# Mutating a helical minibinder against an Rrf2 family regulator

The starting design is a 70-residue minibinder with three helices, two of which lie against its target, a bacterial transcriptional regulator of the Rrf2 family. Every structure and every effect on binding described here is predicted by computation, not measured.

Target sequence: MFRLSKAAEYSIRGLLQLTIMEGKGPQDIDAISKAQDVPKAYLSKLFQQLAKKGFIKSARGPVGGFVLSKSPLDITVLEVVEAMEGPVFMNVCLIREGYCNRDTTCPVHDVWGEAQKGFLDVLKSCNFSELAKSGKRKAAKEVVVE

Starting binder: DRIEELKELIFKLGMEILDFADENGLESKEVEEIINKYAEAAEKMDSELELIALYKKVEKYFEKVKREAQ

Modelled complex:
């Protein structure tokens, strides 16, 4: 079964929170952990990786915390998934040319290639700015009675 | 350096346990809390022997999680 790893899932949640809170100052690990239900120690480790990969940066000074290092319009879901999991393959025969000795004659190989393209195109078209807007629209449809 | 390598191994094992629990439909919040406590403990340690002992504890927990999935 094709499924996102917890590393990718938590990283997407962390970046989404930074996108939601853009303009409201840097966000610390505790705040993001609580808002997105991500284990604090694991979020901290994942944010170290995301910082090395250029998605976020630490805010300096007494405020501290994290911010996005580039516009959420310029961060796609595909980029984050590939940063955390490496390249995505629907089947082993797509890993590289000649990985399976049947690639040039196997009709199923072409089906896997088309499926992979469709999957990657969806993730590539999805940026974090649109994810945050979609989340706001979903929240606005749910009325919370206090 | 070896201390940091052991801490990274504990982190990776914790992620493996989380993925396994999720794949098998186990209560992921309980697993998340337990592996988070292990990760927090590892970050406070600066002894190779303590980190090796902790890693073995995490391995034992993984065996418990595997049994719960059966």
């Amino acid at each position: 079964m094709f499924r996102l790893s917890k590393a990718a899932e938590y990283s997407i949640r962390g970046l989404l929170q930074l996108t939601i809170m853009e303009g409201k100052g840097p966000q610390d690990i505790d705040a993001i952990s609580k808002a997105q239900d991500v284990p604090k120690a694991y979020l901290s480790k994942l944010f170290q990786q995301l910082a090395k990969k250029g998605f976020i940066k630490s805010a300096r000074g007494p405020v501290g915390g994290f911010v996005l290092s580039k516009s959420p319009l310029d961060i796609t879901v595909l980029e984050v998934v590939e940063a955390m999991e490496g390249p995505v393959f629907m089947n082993v025969c797509l890993i590289r040319e000649g990985y399976c000795n049947r690639d040039t004659t196997c009709p199923v190989h072409d089906v896997w290639g088309e499926a992979q393209k469709g999957f990657l195109d969806v993730l590539k078209s999805c940026n974090f700015s649109e994810l945050a807007k979609s989340g706001k629209r979903k929240a606005a449809k749910e009325v919370v009675v206090e | 350096d070896r201390i940091e390598e052991l801490k990274e191994l504990i982190f990776k094992l914790g992620m493996e346990i989380l993925d396994f629990a999720d794949e098998n439909g186990l209560e992921s919040k309980e697993v998340e809390e337990i592996i988070n406590k292990y990760a927090e403990a590892a970050e406070k340690m600066d002894s190779e022997l303590e980190l090796i002992a902790l890693y073995k504890k995490v391995e034992k927990y993984f065996e418990k999680v595997k049994r719960e999935a059966q």

The target's Y42 sits in the middle of the interface, surrounded by the binder's F11 and M15 from helix 1 and I35 and A39 from helix 2. Further along helix 1, L18 rests against the target's K6 and Y10, and D19 hydrogen bonds to the backbone of K6. On helix 2, N36 hydrogen bonds to the target backbone at K40 and A41.

Salt bridges lie at either end. The binder's E8 and E43 pair with the target's K45, and its D22 pairs with the target's R3 and K6.

Each candidate is made from the current lead, the best design so far, and compared with it. Mutations always refer to the binder.

## M15F/E32L/E40I

The calculation disfavors M15F/E32L/E40I. On helix 1, F15 keeps the methionine's contacts with the target's A7 and Y42 and trades K6 for L46. On helix 2, L32 still meets the target's P39 but cannot make the glutamate's hydrogen bond to Y10, while I40 only grazes A41, as E40 did.

The salt bridge to the target's K6 also passes from D22 to the binder's E27. Lost polar contacts may outweigh the added hydrophobic surface, but no single mutation can be blamed.

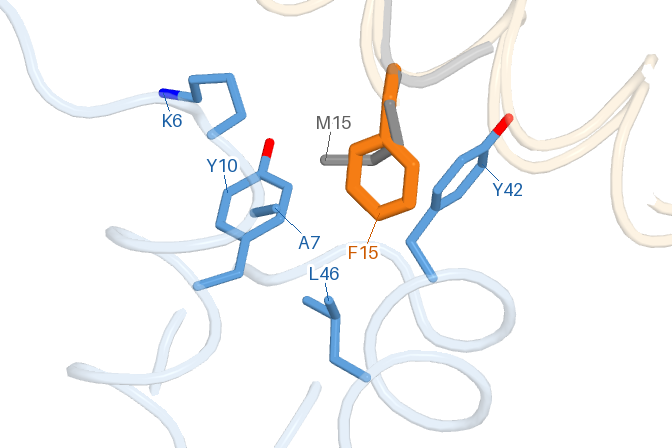
M15F beside the target's K6, A7, Y10, Y42 and L46, with the old side chain in gray, the new one in orange and target residues in blue. Here and below, any dashes link polar atoms that lie close in one sampled model; the text counts only contacts that most of the models share.

## M15L

M15L on its own is expected to make a stronger binder. Leucine stays against the target's A7 and Y42 and gives up the contact with K6, so the gain does not come from touching more residues. Being shorter and less flexible than methionine, it may fit this hydrophobic spot with less loss of freedom. This candidate becomes the current lead.

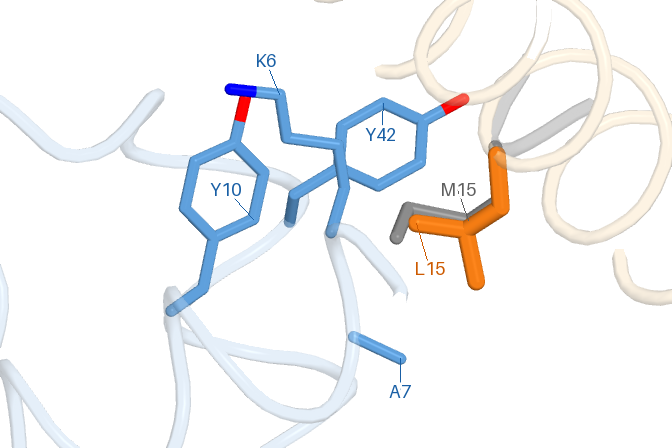
M15L with the target's K6, A7, Y10 and Y42.

## A39V

A39V is disfavored by the calculation. The larger side chain on helix 2 keeps the target's Y42 and reaches A41 too. Y42 also picks up a contact with the binder's L18 and a backbone hydrogen bond involving L15. These all look like gains, so the contacts do not explain the result. The lead keeps its alanine.

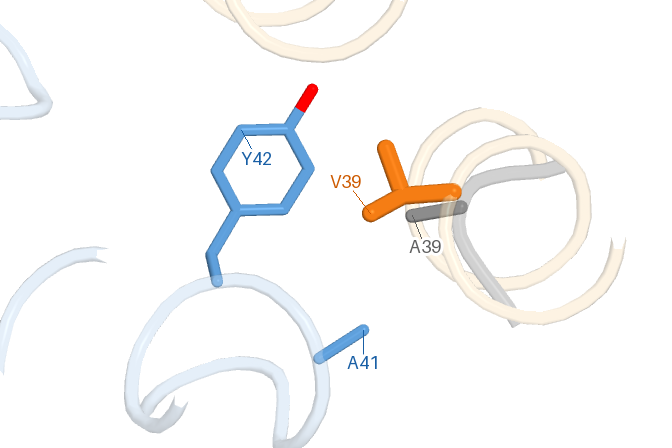
A39V next to the target's A41 and Y42.

## L15A/D22S

With L15A/D22S, the expected binding is far weaker, and the model cannot place the binder with confidence. In the lead, L15 covers the target's A7 and Y42, and D22 pairs with R3 and K6. Alanine removes most of a hydrophobic side chain and serine removes a charge, and either loss could matter.

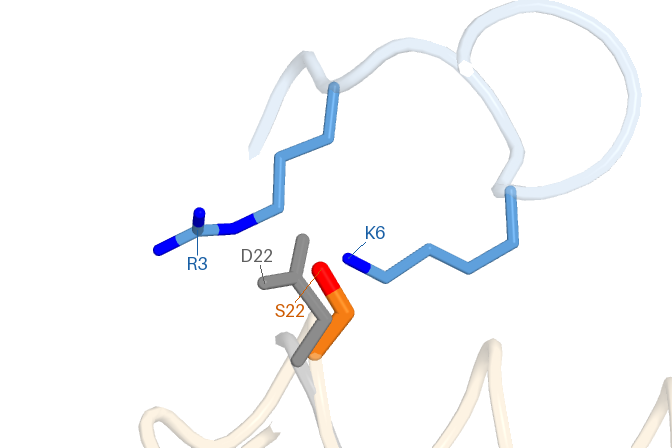
D22S near the target's R3 and K6.

## D19E

D19E yields what should be a weaker binder. Glutamate preserves the hydrogen bond to the backbone of the target's K6 but no longer touches S5. One turn along helix 1, D22 loses its close fit against K6 and cedes its R3 salt bridge to the binder's E23. The charge is unchanged, so the extra length probably unsettles this polar cluster.

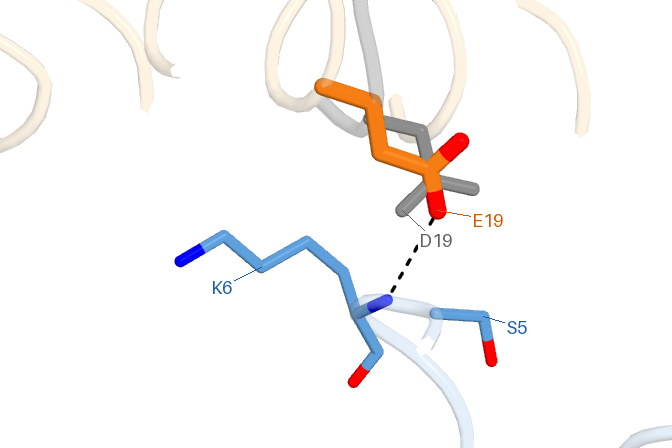
D19E alongside the target's S5 and K6.

## N36R

The calculation strongly disfavors N36R, and no reliable bound arrangement emerges. In the lead, N36 lies against the target's P39 and hydrogen bonds to the backbone of K40 and A41, at the start of a helix. A short amide suits such exposed backbone. Arginine is probably too long to reproduce that geometry, and it brings positive charge to a lysine-rich surface.

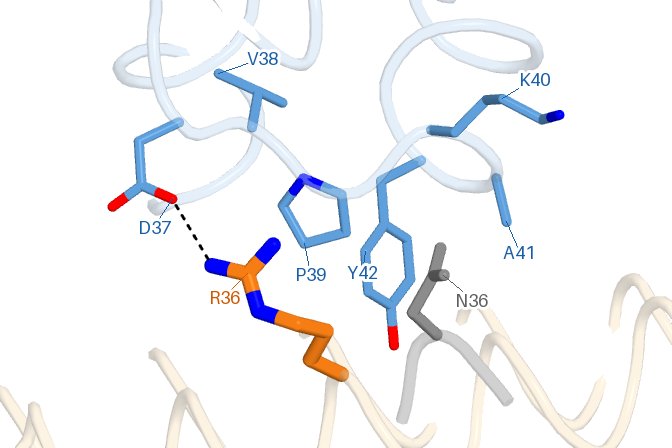
N36R with the target segment from D37 to Y42.

## V31I

V31I leaves the predicted binding essentially unchanged. Neither valine nor isoleucine at this helix 2 position keeps a steady contact with the target, which fits the neutral result. The lead retains valine.

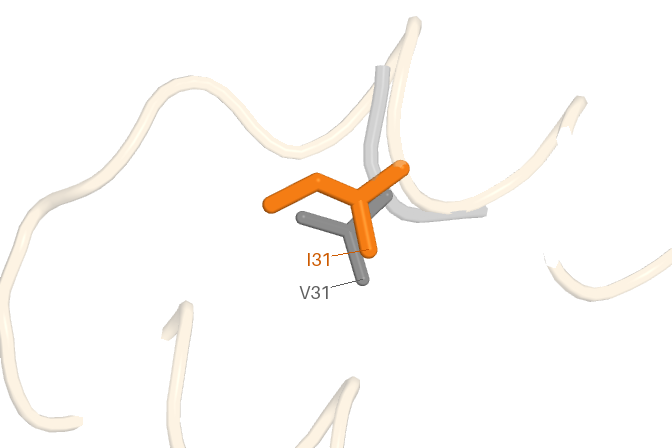
V31I, with no target residue close enough to be drawn.

## F11L/D22N/E43Q

F11L/D22N/E43Q is expected to bind much more weakly, and its position on the target is uncertain. The lead's F11 lies against the target's Y42, K45 and L46, a broad patch that leucine may cover less well. The amides remove negative charge from D22, partner of the target's R3 and K6, and from E43, which only brushes K45 in this lead. The effects cannot be separated.

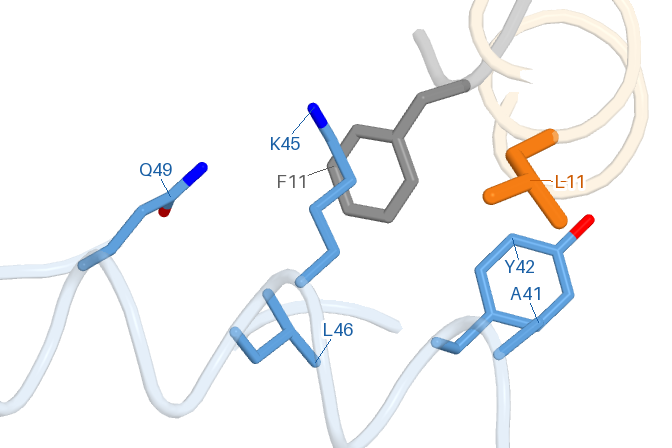
F11L among the target's A41, Y42, K45, L46 and Q49.

## E40Q

E40Q comes out disfavored by the calculation. Both side chains make only glancing contact with the target's A41, so direct contacts offer no explanation. One possibility is that negative charge helps at a distance, given the target's nearby K40 and K45.

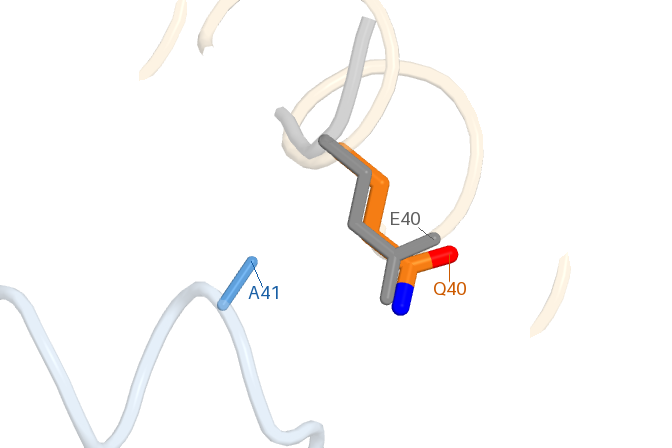
E40Q beside the target's A41.

## D22T/E23R/E43D

A much weaker binder is expected from D22T/E23R/E43D. T22 still touches the target's K6 but forms neither of the aspartate's salt bridges. R23 lies closer against the target's R3 than E23 did, bringing positive charges together. D43 skims A41 instead of K45. Poorer charge matching around R3 and K6 is a plausible cause, though the mutations were not tried separately here.

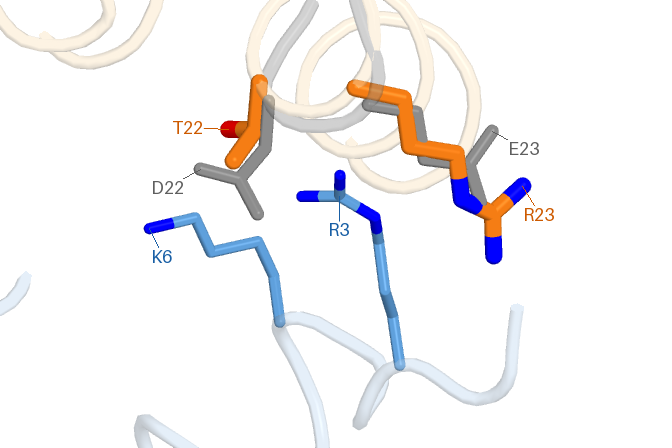
D22T and E23R facing the target's R3 and K6.

## E8W/E43Y

E8W/E43Y is heavily disfavored, with the calculation settling on no convincing complex. Both glutamates sit by the target's K45, and E8 forms a salt bridge with it. Large aromatic rings in their place likely leave the lysine without an acidic partner and may crowd this edge of the interface.

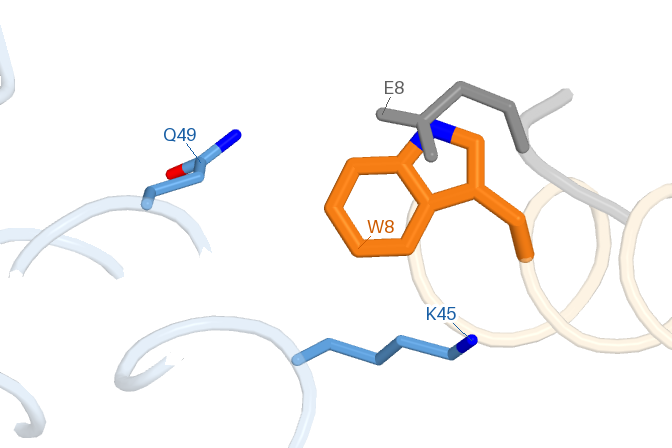
E8W near the target's K45 and Q49.

## I35L/A39V

The calculation favors I35L/A39V. L35 contacts the target's Y42 as isoleucine did, and V39, one turn along helix 2, touches both A41 and Y42. The binder's L18 also reaches Y42 and E43 settles against K45, while a backbone hydrogen bond between F11 and Y42 is lost.

A39V alone was disfavored, so I35L makes the difference. Leucine branches further from the backbone than isoleucine and may leave room for valine. It could also simply be helpful by itself, which was not tested. Both mutations enter the current lead.

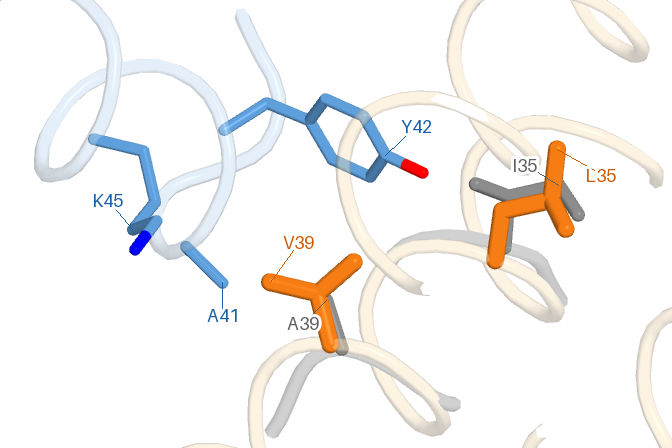
I35L and A39V with the target's A41, Y42 and K45.

## L15Y/N36W/V39M

Expected binding falls sharply with L15Y/N36W/V39M, and the model offers no trustworthy placement. L15 and V39 flank the target's Y42, where larger side chains may not fit. Tryptophan also removes the amide that N36 uses to bond to the target backbone. Any of these could be responsible.

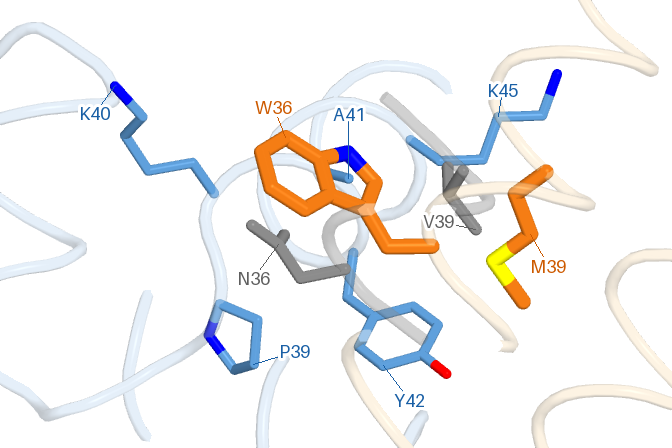
N36W and V39M by the target's P39, K40, A41, Y42 and K45.

## E8D/L18Y/L35V

E8D/L18Y/L35V is strongly disfavored by the calculation, which leaves the binding mode unresolved. Aspartate shortens the reach toward the target's K45, and valine may pull position 35 away from Y42. Tyrosine adds bulk where L18 nestles among the target's K6, Y10 and Y42. Each is a plausible misfit, but none is isolated.

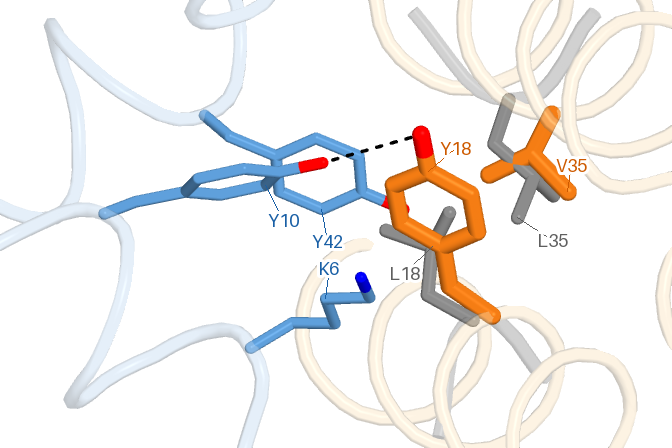
L18Y and L35V with the target's K6, Y10 and Y42.

## F11W/D22R/E43Q

F11W/D22R/E43Q should be a far weaker binder. W11 keeps the phenylalanine's contacts and extends to the target's Q49, but Q43 lets go of K45 and the binder's L35 loses Y42.

R22 finds a salt bridge with the target's E9 and a hydrogen bond to the backbone of L4. It also gives up the aspartate's pairing with R3 and K6 and puts positive charge next to K6. The new contacts apparently do not repay the losses.

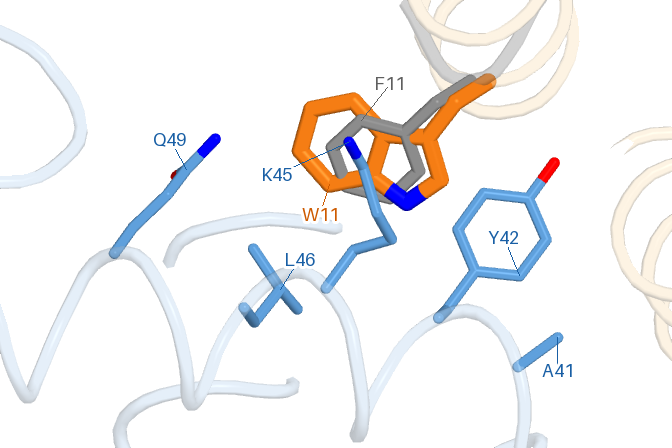
F11W against the target's A41, Y42, K45, L46 and Q49.

## F11W/L18Y

The calculation disfavors F11W/L18Y by a wide margin and cannot dock it confidently. Both mutations enlarge helix 1 side chains that already touch the target's Y42, so crowding is a reasonable guess. Each has appeared in another much poorer candidate, but neither has been tried alone.

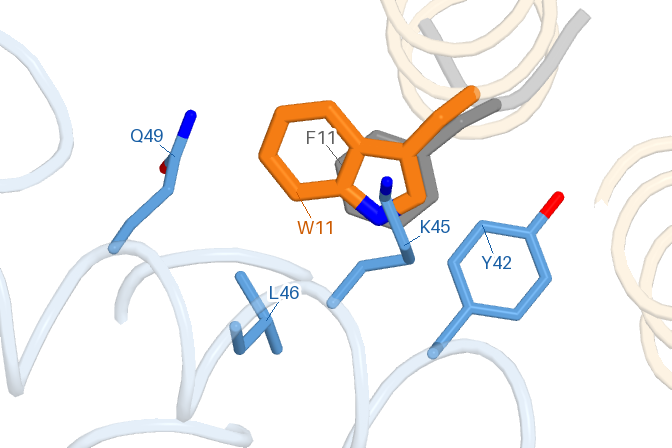
F11W with the target's Y42, K45, L46 and Q49.

## S28M/E33K/K57E

S28M/E33K/K57E is expected to be a stronger binder. None of the original residues has a steady target contact. Afterward, M28 on helix 2 lightly touches the target's K6, while K33 on helix 2 and E57 on helix 3 remain out of contact. The binder's E23 moves against the target's R3, and D22 loses its salt bridge with K6.

These shifts do not readily explain the gain, which might arise within the binder's own fold. All three mutations are carried forward.

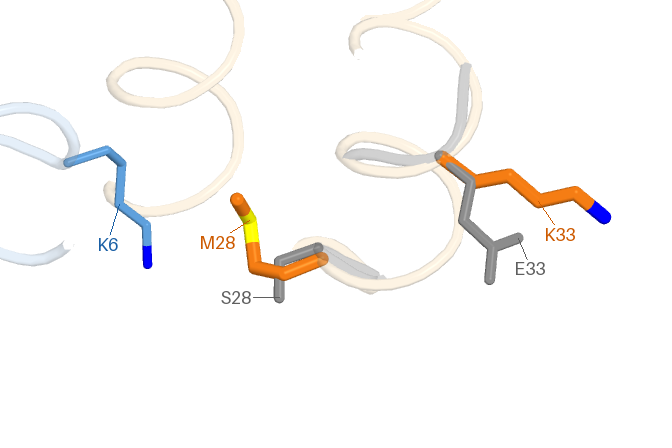
S28M and E33K, with the target's K6.

## The final design

The best design overall combines M15L, S28M, E33K, I35L, A39V and K57E. The calculation favors it greatly over the start and models its interface with confidence.

Final binder: DRIEELKELIFKLGLEILDFADENGLEMKEVEKILNKYVEAAEKMDSELELIALYKEVEKYFEKVKREAQ

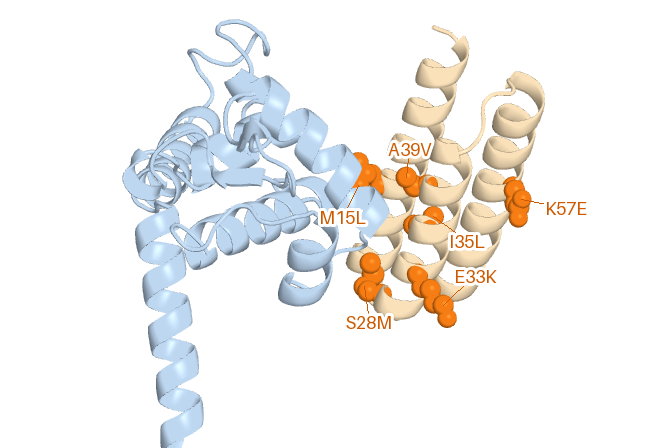
The final complex, with the target in pale blue, the binder in pale orange and side chains that differ from the start as orange spheres.

## What this target wants from a binder

The predictions favor a close hydrophobic fit around the target's Y42, built from the binder's F11, L15, L18, L35 and V39. Phenylalanine suits position 11, and medium aliphatic side chains suit the rest, with V39 favored only alongside L35. Candidates that put larger aromatics at 11, 15 or 18, or trimmed 11, 15 or 35, all fared worse, though each carried other mutations.

Short polar side chains are favored against the target's backbone: D19 at K6, and N36 at K40 and A41. Lengthening either was disfavored on its own. The binder's E32 adds a hydrogen bond to the target's Y10.

At the edges, the predictions lean toward acids: E8 and E43 for the target's K45, E40 near A41, and D22 and E23 facing R3 and K6. Every candidate that replaced D22 was far poorer, but it was never changed alone and its salt bridges are absent from the final model, so its role is less certain. The changes the predictions suggest avoiding are added positive charge facing these basic residues, aromatic bulk around Y42, and longer side chains at the backbone hydrogen bonds.